Shaping a nanobody against Expansin-A24

The surface this nanobody covers is a largely hydrophobic patch between two exposed strand edges, with acidic side chains at its rim. It belongs to the expansin-like CBD domain of Expansin-A24 from Arabidopsis thaliana. All structures and binding effects described here come from computation rather than measurement.

Target sequence: HFLMILPYNVGGAGAVRAMQIKGTRTQWIAMKKNWGQIWSTGVVLTGQCLSFRLTTSDGVMKEFIDVTPPDWKCNGQSFD

Starting nanobody: EVQLVESGGGVVQPGGSLRLSCAASGFTISNSSLYWYRQAAGIERELIASISSYGRIRYVDSVKGRFTISRDNSENTMYLQMNSLRAEDTGLYYCASLNLSGPSSYYIIAGYWGQGTLVTVSS

Predicted structure:
């Protein structure tokens, strides 16, 4: 299965240079930059609470914990 | 247009309390994950508290037991209640939101940031 993500306005100043994704049952996974500023991973993450790390072209890294799409139900247990 | 506006910052003595607010306009927060960050001088912005759209709350260890994040979707506002403040809590406090839009051939991560409210803890 394949997850594709297009970031919009997440970094403020500058383009997203690097992206990592983490599910509740995974480590941080480097995402692959595809054509058109879309980032992807082949790791199956459905049903997991997602977190992101973004590095912008100015070198700033930002972390967003527990971001879940509206139609996902993620297991919130065991995430301390 | 989309805005997040923080308020409630100020000068307080150690041991004191402040309540920060983050009012959203131009979108509804009901499906957003919401965050408080702080930035001390010379240090990168750090995440200190989060509240997901489904109500899951997380804190970094340095604020657990002292800070309480909450959200009021009907008022379109997030709060940070800060108790037992310490000098090391001094900094600029930002709110942020992140939306991850629905199932399609790709998802969109849309992010928004406030401009910050200053908290100074000094004797």
């Amino acid at each position: 299965h394949f997850l594709m993500i297009l970031p919009y306005n997440v970094g403020g100043a500058g383009a997203v240079r690097a992206m990592q994704i983490k599910g509740t049952r995974t480590q941080w996974i480097a995402m692959k930059k595809n054509w058109g500023q879309i980032w992807s991973t082949g790791v199956v993450l459905t049903g997991q609470c997602l977190s992101f790390r973004l590095t912008t072209s100015d070198g700033v890294m930002k972390e967003f914990i527990d971001v879940t799409p509206p139609d996902w139900k993620c297991n919130g247990q065991s995430f301390d | 247009e989309v805005q997040l506006v923080e308020s409630g910052g100020g000068v307080v003595q150690p041991g004191g309390s402040l309540r920060l607010s983050c009012a959203a306009s131009g979108f509804t927060i009901s499906n957003s994950s919401l965050y408080w960050y702080r930035q001390a001088a010379g240090i990168e912005r750090e995440l200190i508290a989060s509240i997901s759209s489904y109500g899951r709350i997380r804190y970094v260890d340095s604020v657990k037991g002292r800070f309480t994040i909450s959200r009021d979707n009907s008022e379109n506002t997030m709060y940070l209640q800060m108790n037992s403040l310490r000098a090391e809590d001094t900094g600029l406090y930002y709110c942020a939101s992140l939306n991850l839009s629905g199932p399609s051939s790709y998802y969109i991560i849309a992010g928004y940031w406030g401009q910050g409210t200053l908290v100074t803890v000094s004797s």

Each chain is numbered sequentially, without an antibody numbering scheme. The binder's CDR3 loop pairs its backbone with target M4, L6 and Y8, while CDR1, CDR2 and part of the framework meet the opposite edge, target K62 to V67. Every round makes two substitutions in the best design so far.

Round 1. What do Y35W and L98W do? In CDR1, Y35 rests against target F64 and I65 and hydrogen-bonds to the I65 backbone. In CDR3, L98 touches target F64 and V67.

Result: The variant is predicted to bind more weakly and is dropped. It has no reliable pose, so crowding by two tryptophans is only a guess.

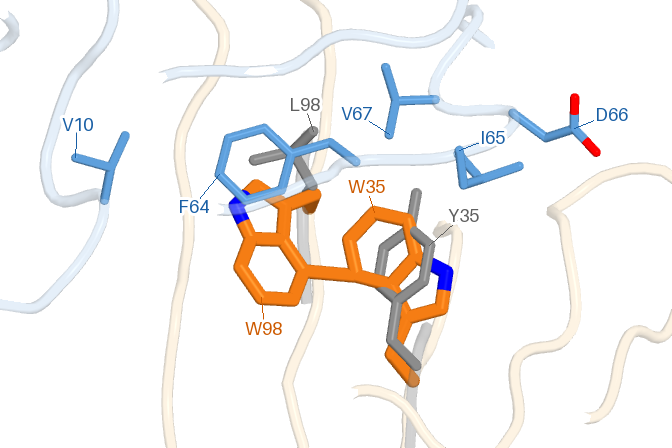
Y35W and L98W near target F64, I65 and V67, with old side chains gray, new ones orange and target residues blue. Dashes in these pictures mark polar contacts in a single prediction; the description keeps to bonds found in a majority of the models.

Round 2. How about Y35M with Y107W? Binder Y35 borders target F64 and I65, while Y107 in CDR3 nestles among target L3, I5, P69 and W72.

Result: The calculation disfavors the pair. Methionine lacks tyrosine's hydrogen-bonding hydroxyl, but the pose is too uncertain to blame either substitution.

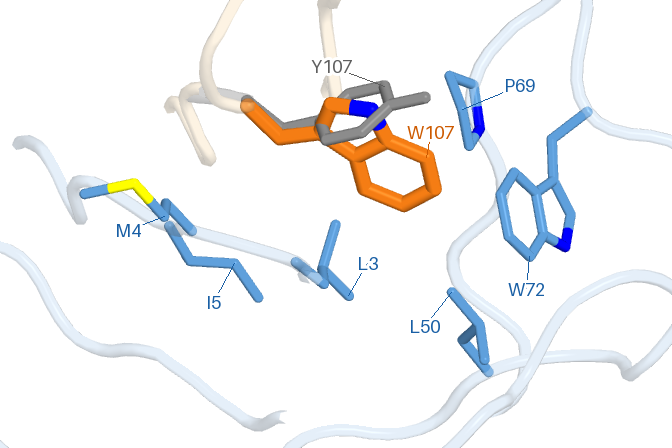
Y107W with target L3, I5, P69 and W72.

Round 3. What follows from R58V and P103K? In CDR2, R58 touches target I65 and forms a salt bridge with D66. In CDR3, P103 has no consistent partner.

Result: The pair is predicted to be tolerated, with no real gain, so the starting design stays. Binder V58 loses contact and K103 only grazes target D71. The lost salt bridge may be dispensable because binder R56 also pairs with target D66.

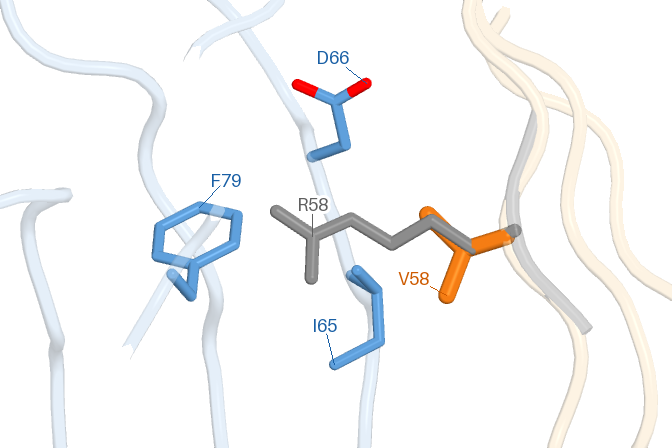
R58V beside target I65, D66 and F79.

Round 4. What happens with Y35I and G102R? Binder Y35 bonds to the target I65 backbone, and G102 in CDR3 brushes target P70 and D71.

Result: A weaker binder is expected, and its placement is uncertain. Every pair replacing Y35 has fared worse, suggesting that its ring and hydroxyl suit this strand edge, though none isolates it.

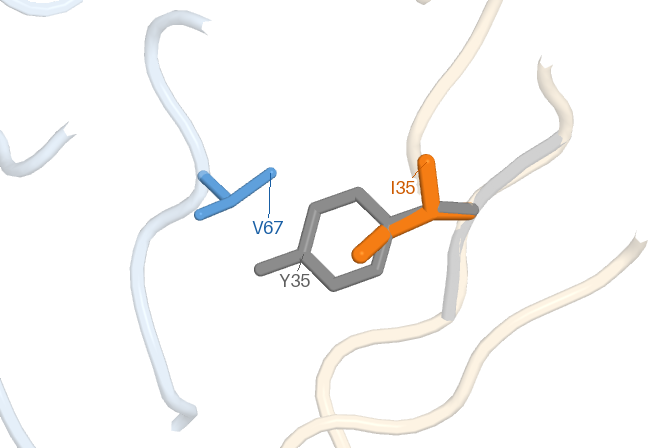
Y35I near target V67, with the old binder laid onto the new pose.

Round 5. Do G102E and A110W change things? Both CDR3 residues make only glancing contact, G102 with target P70 and D71, and A110 with target Y8.

Result: They are predicted to be damaging. Glutamate might repel target D71, or tryptophan might be too bulky, but there is no dependable structure to settle it.

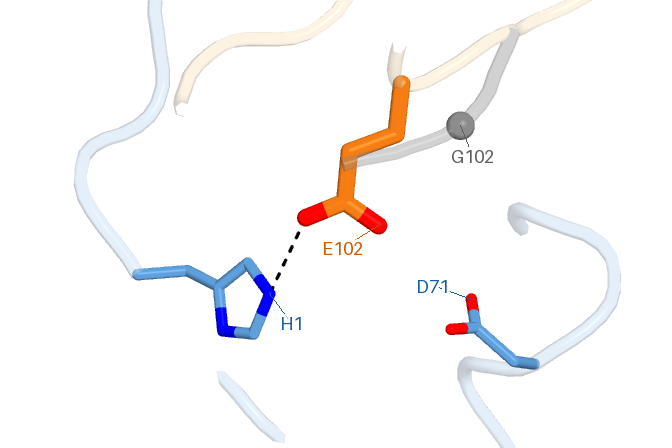
G102E with target H1 and D71.

Round 6. What about I109L and G111L in CDR3? Binder I109 touches target I5, V10 and F52, while G111 makes only backbone hydrogen bonds, to target Y8 and N9.

Result: This design is predicted to bind more tightly and becomes the best design so far. The backbone bonds persist, L109 trades target V10 for L54, and L111 covers target V10 and F64. Leucine plausibly fills a hydrophobic gap that glycine leaves open, though either substitution could contribute.

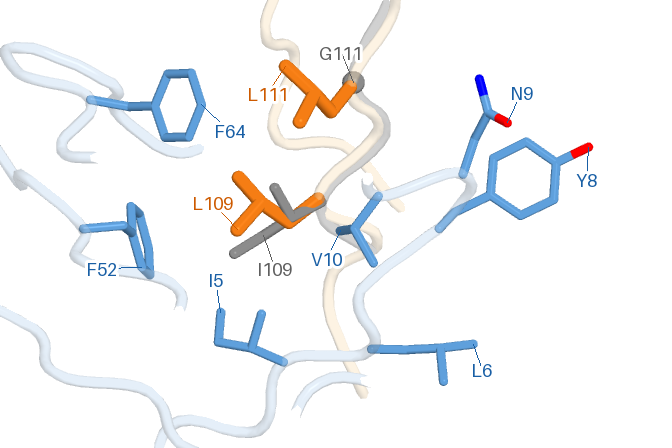
I109L and G111L among target I5, Y8, V10, F52 and F64.

Round 7. How does L98W fare alongside S101W? Binder L98 lies against target F64 and V67, and S101 in CDR3 skims target P70.

Result: The modelled interface deteriorates. W98 reaches target L54 as well, but W101 finds no steady partner, and binder Y37 loses its hydrogen bond to the target E63 backbone. The larger ring at 98 may gain contact at its neighbors' expense.

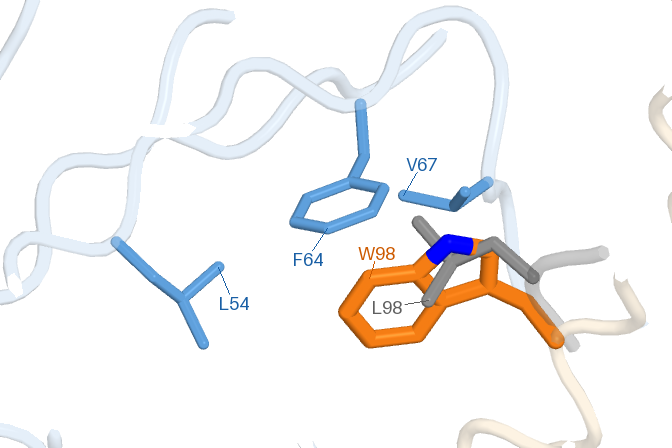
L98W with target L54, F64 and V67.

Round 8. What comes of R58Y with L111G? Binder R58 engages target I65 and D66, and L111 covers target V10 and F64.

Result: Predicted binding weakens, and neither is kept. Y58 scarcely reaches target I65, while G111 retains the backbone bonds but gives up the side-chain packing. Reopening that hydrophobic gap is a likely cost.

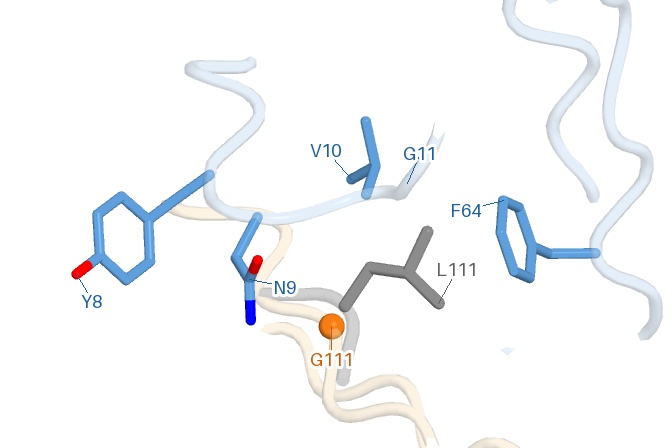
L111G near target Y8, N9, V10 and F64.

Round 9. And R58D with Y106F? Binder R58 pairs with target D66, while Y106 in CDR3 leans on target M4 and I38.

Result: This combination is disfavored by the calculation. F106 keeps both contacts, whereas D58 holds none. A negative charge near target D66 is the likelier problem, since neutral valine at 58 appears tolerated.

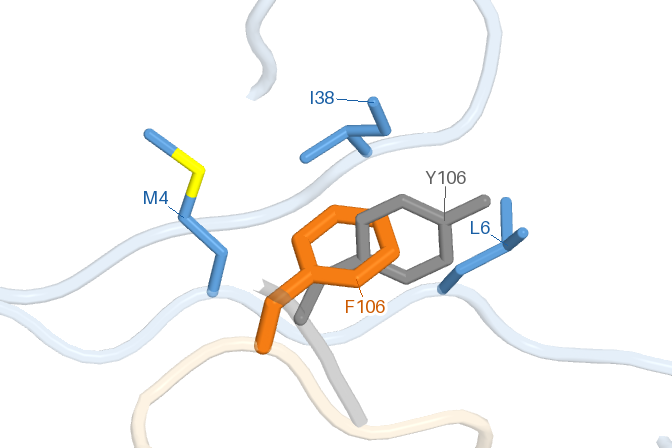
Y106F beside target M4, L6 and I38.

Round 10. What if R58Y comes with G102A? Binder R58 still meets target I65 and D66, and G102 now has no stable contact.

Result: The modelled interface improves, and both are carried forward. Y58 sits against target I65 and A102 against target P70, small nonpolar contacts that may explain the gain. Because R58Y also appears in round 8, the loss there points toward L111G.

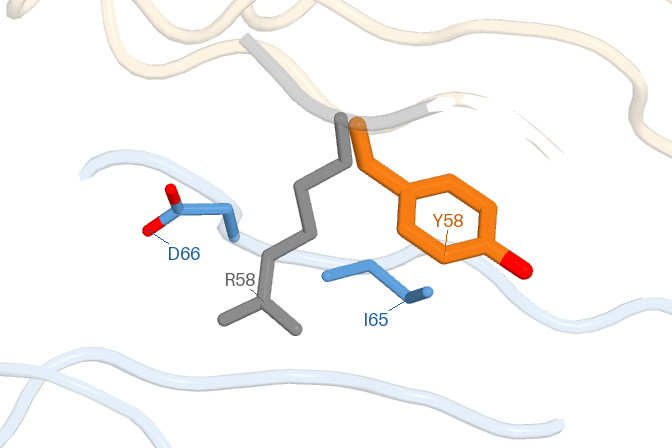
R58Y beside target I65 and D66.

Round 11. What is the effect of N31T and L109K? In CDR1, N31 lightly touches target T68, while binder L109 is tucked against target I5 and F52.

Result: The variant is expected to be a far weaker binder. Its pose is unreliable, but the cost of burying a charge among hydrophobic side chains is a reasonable explanation.

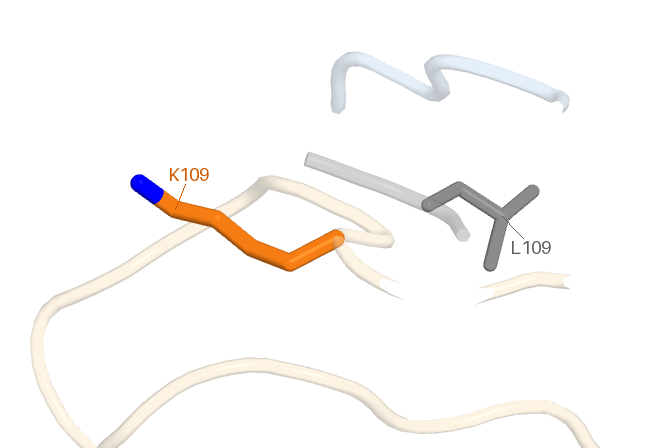
L109K with the old binder laid onto the new pose and no target residue close enough to draw.

Round 12. Where do S52N and L111G lead? In CDR2, S52 touches target D66, while binder L111 spans target V10 and F64.

Result: The prediction is that binding is probably weaker, so the pair is set aside. N52 gains a hydrogen bond to the target D66 backbone, which may not repay the packing lost at 111.

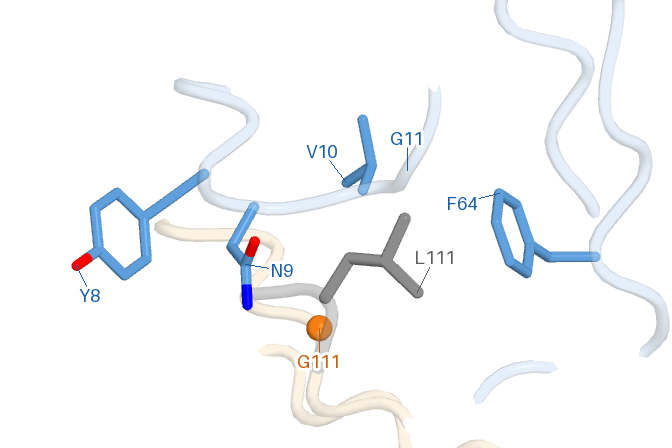
L111G with target Y8, N9, V10 and F64.

Round 13. How do S32A and A102R perform? In CDR1, S32 grazes target T68, and binder A102 rests on target P70.

Result: The calculation slightly favors them, making this the best design so far. A32 has no lasting contact, but R102 forms a salt bridge with target D71. Charge pairs at a rim compete with water, which could explain the modest gain.

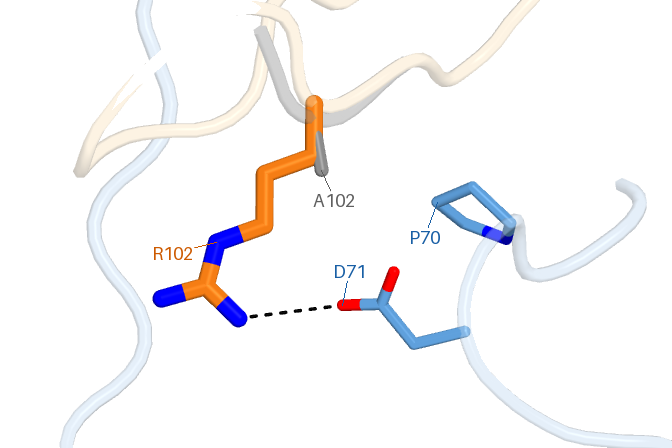
A102R beside target P70 and D71.

Round 14. What does Y106F do together with L111G? Binder Y106 now contacts target M4, L6 and I38, and L111 contacts target V10 and F64.

Result: The design is predicted to bind far more weakly. F106 keeps its partners, while G111 again uncovers the hydrophobic patch. Glycine is the likelier cause, though the contacts do not explain why this drop is larger than before.

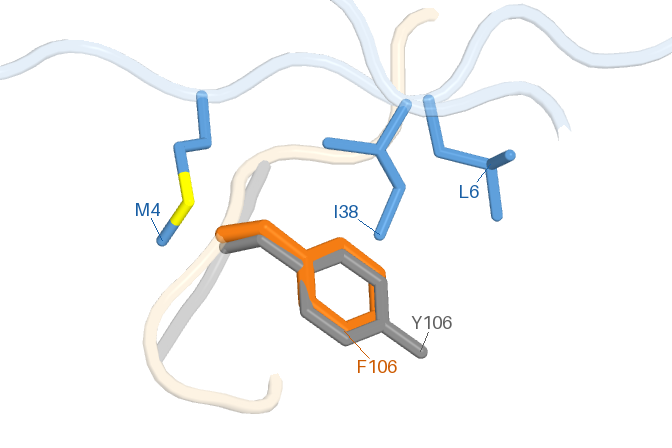
Y106F with target M4, L6 and I38.

Round 15. What about N31T with L111K? Binder N31 just reaches target T68, and L111 lies over target V10 and F64.

Result: The pair is predicted to be severely damaging. T31 remains peripheral and K111 keeps leucine's partners, but binder Y35 loses its hold on target F64 and I65. A charge on this nonpolar patch may unsettle the neighboring contacts.

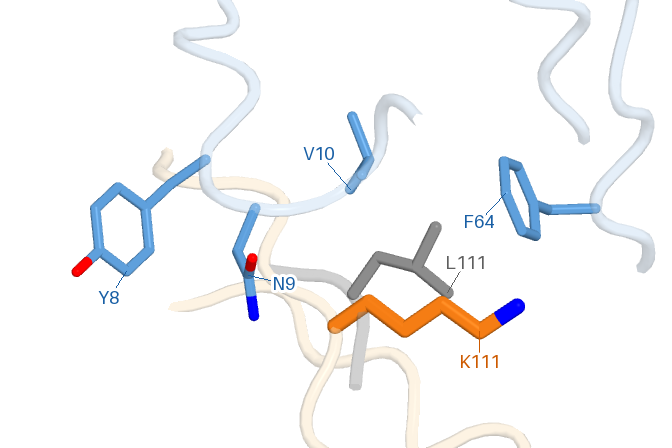
L111K among target Y8, N9, V10 and F64.

Round 16. How do R102W and A110Y compare? Binder R102 pairs with target D71, and A110 sits against target Y8.

Result: The modelled interface deteriorates, and both are discarded. W102 merely brushes target P70, and Y110 finds no partner beyond target Y8. The lost salt bridge may contribute, as may extra bulk at 110.

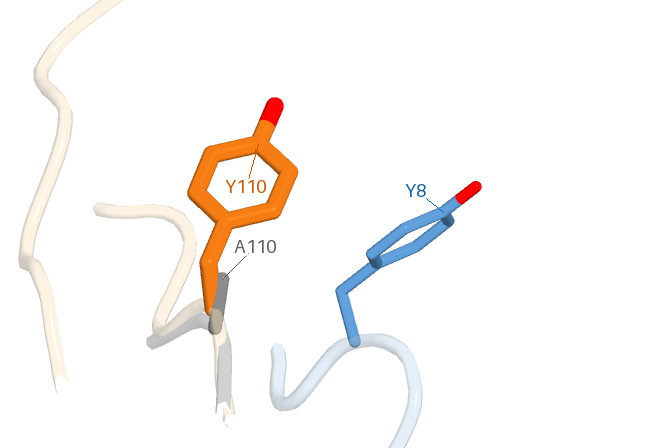
A110Y beside target Y8.

The best design overall comes from round 13 and carries S32A, R58Y, G102R, I109L and G111L. It is predicted to bind far more tightly than the start, with moderate confidence in the modelled interface.

Final nanobody: EVQLVESGGGVVQPGGSLRLSCAASGFTISNASLYWYRQAAGIERELIASISSYGRIYYVDSVKGRFTISRDNSENTMYLQMNSLRAEDTGLYYCASLNLSRPSSYYILALYWGQGTLVTVSS

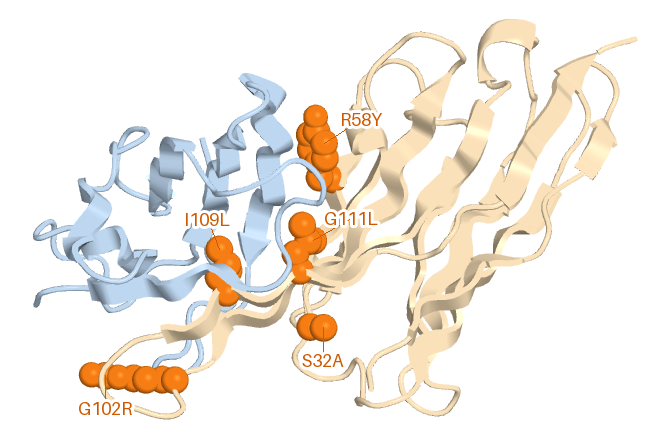
The final complex, with the target pale blue, the binder pale orange and side chains that differ from the start as orange spheres.

Against this target, the predictions favor a CDR3 that pairs its backbone with the target's M4 to Y8 strand and lays hydrophobic side chains over the adjoining patch. That means leucine at 109 against target I5 and F52 and, best supported, leucine at 111 over target V10 and F64. At the other edge, they favor keeping binder Y35 for its packing and hydrogen bond, with the moderately sized L98 nearby.

At the rim, the preferred model sets binder R56 and R102 against target D66 and D71, and binder Y58 against target I65. The calculations disfavor designs with lysine at 109 or 111, glycine at 111, acidic residues at 58 or 102, or large aromatics at 98 or 110. Since all substitutions come in pairs, these preferences at single positions remain inferences.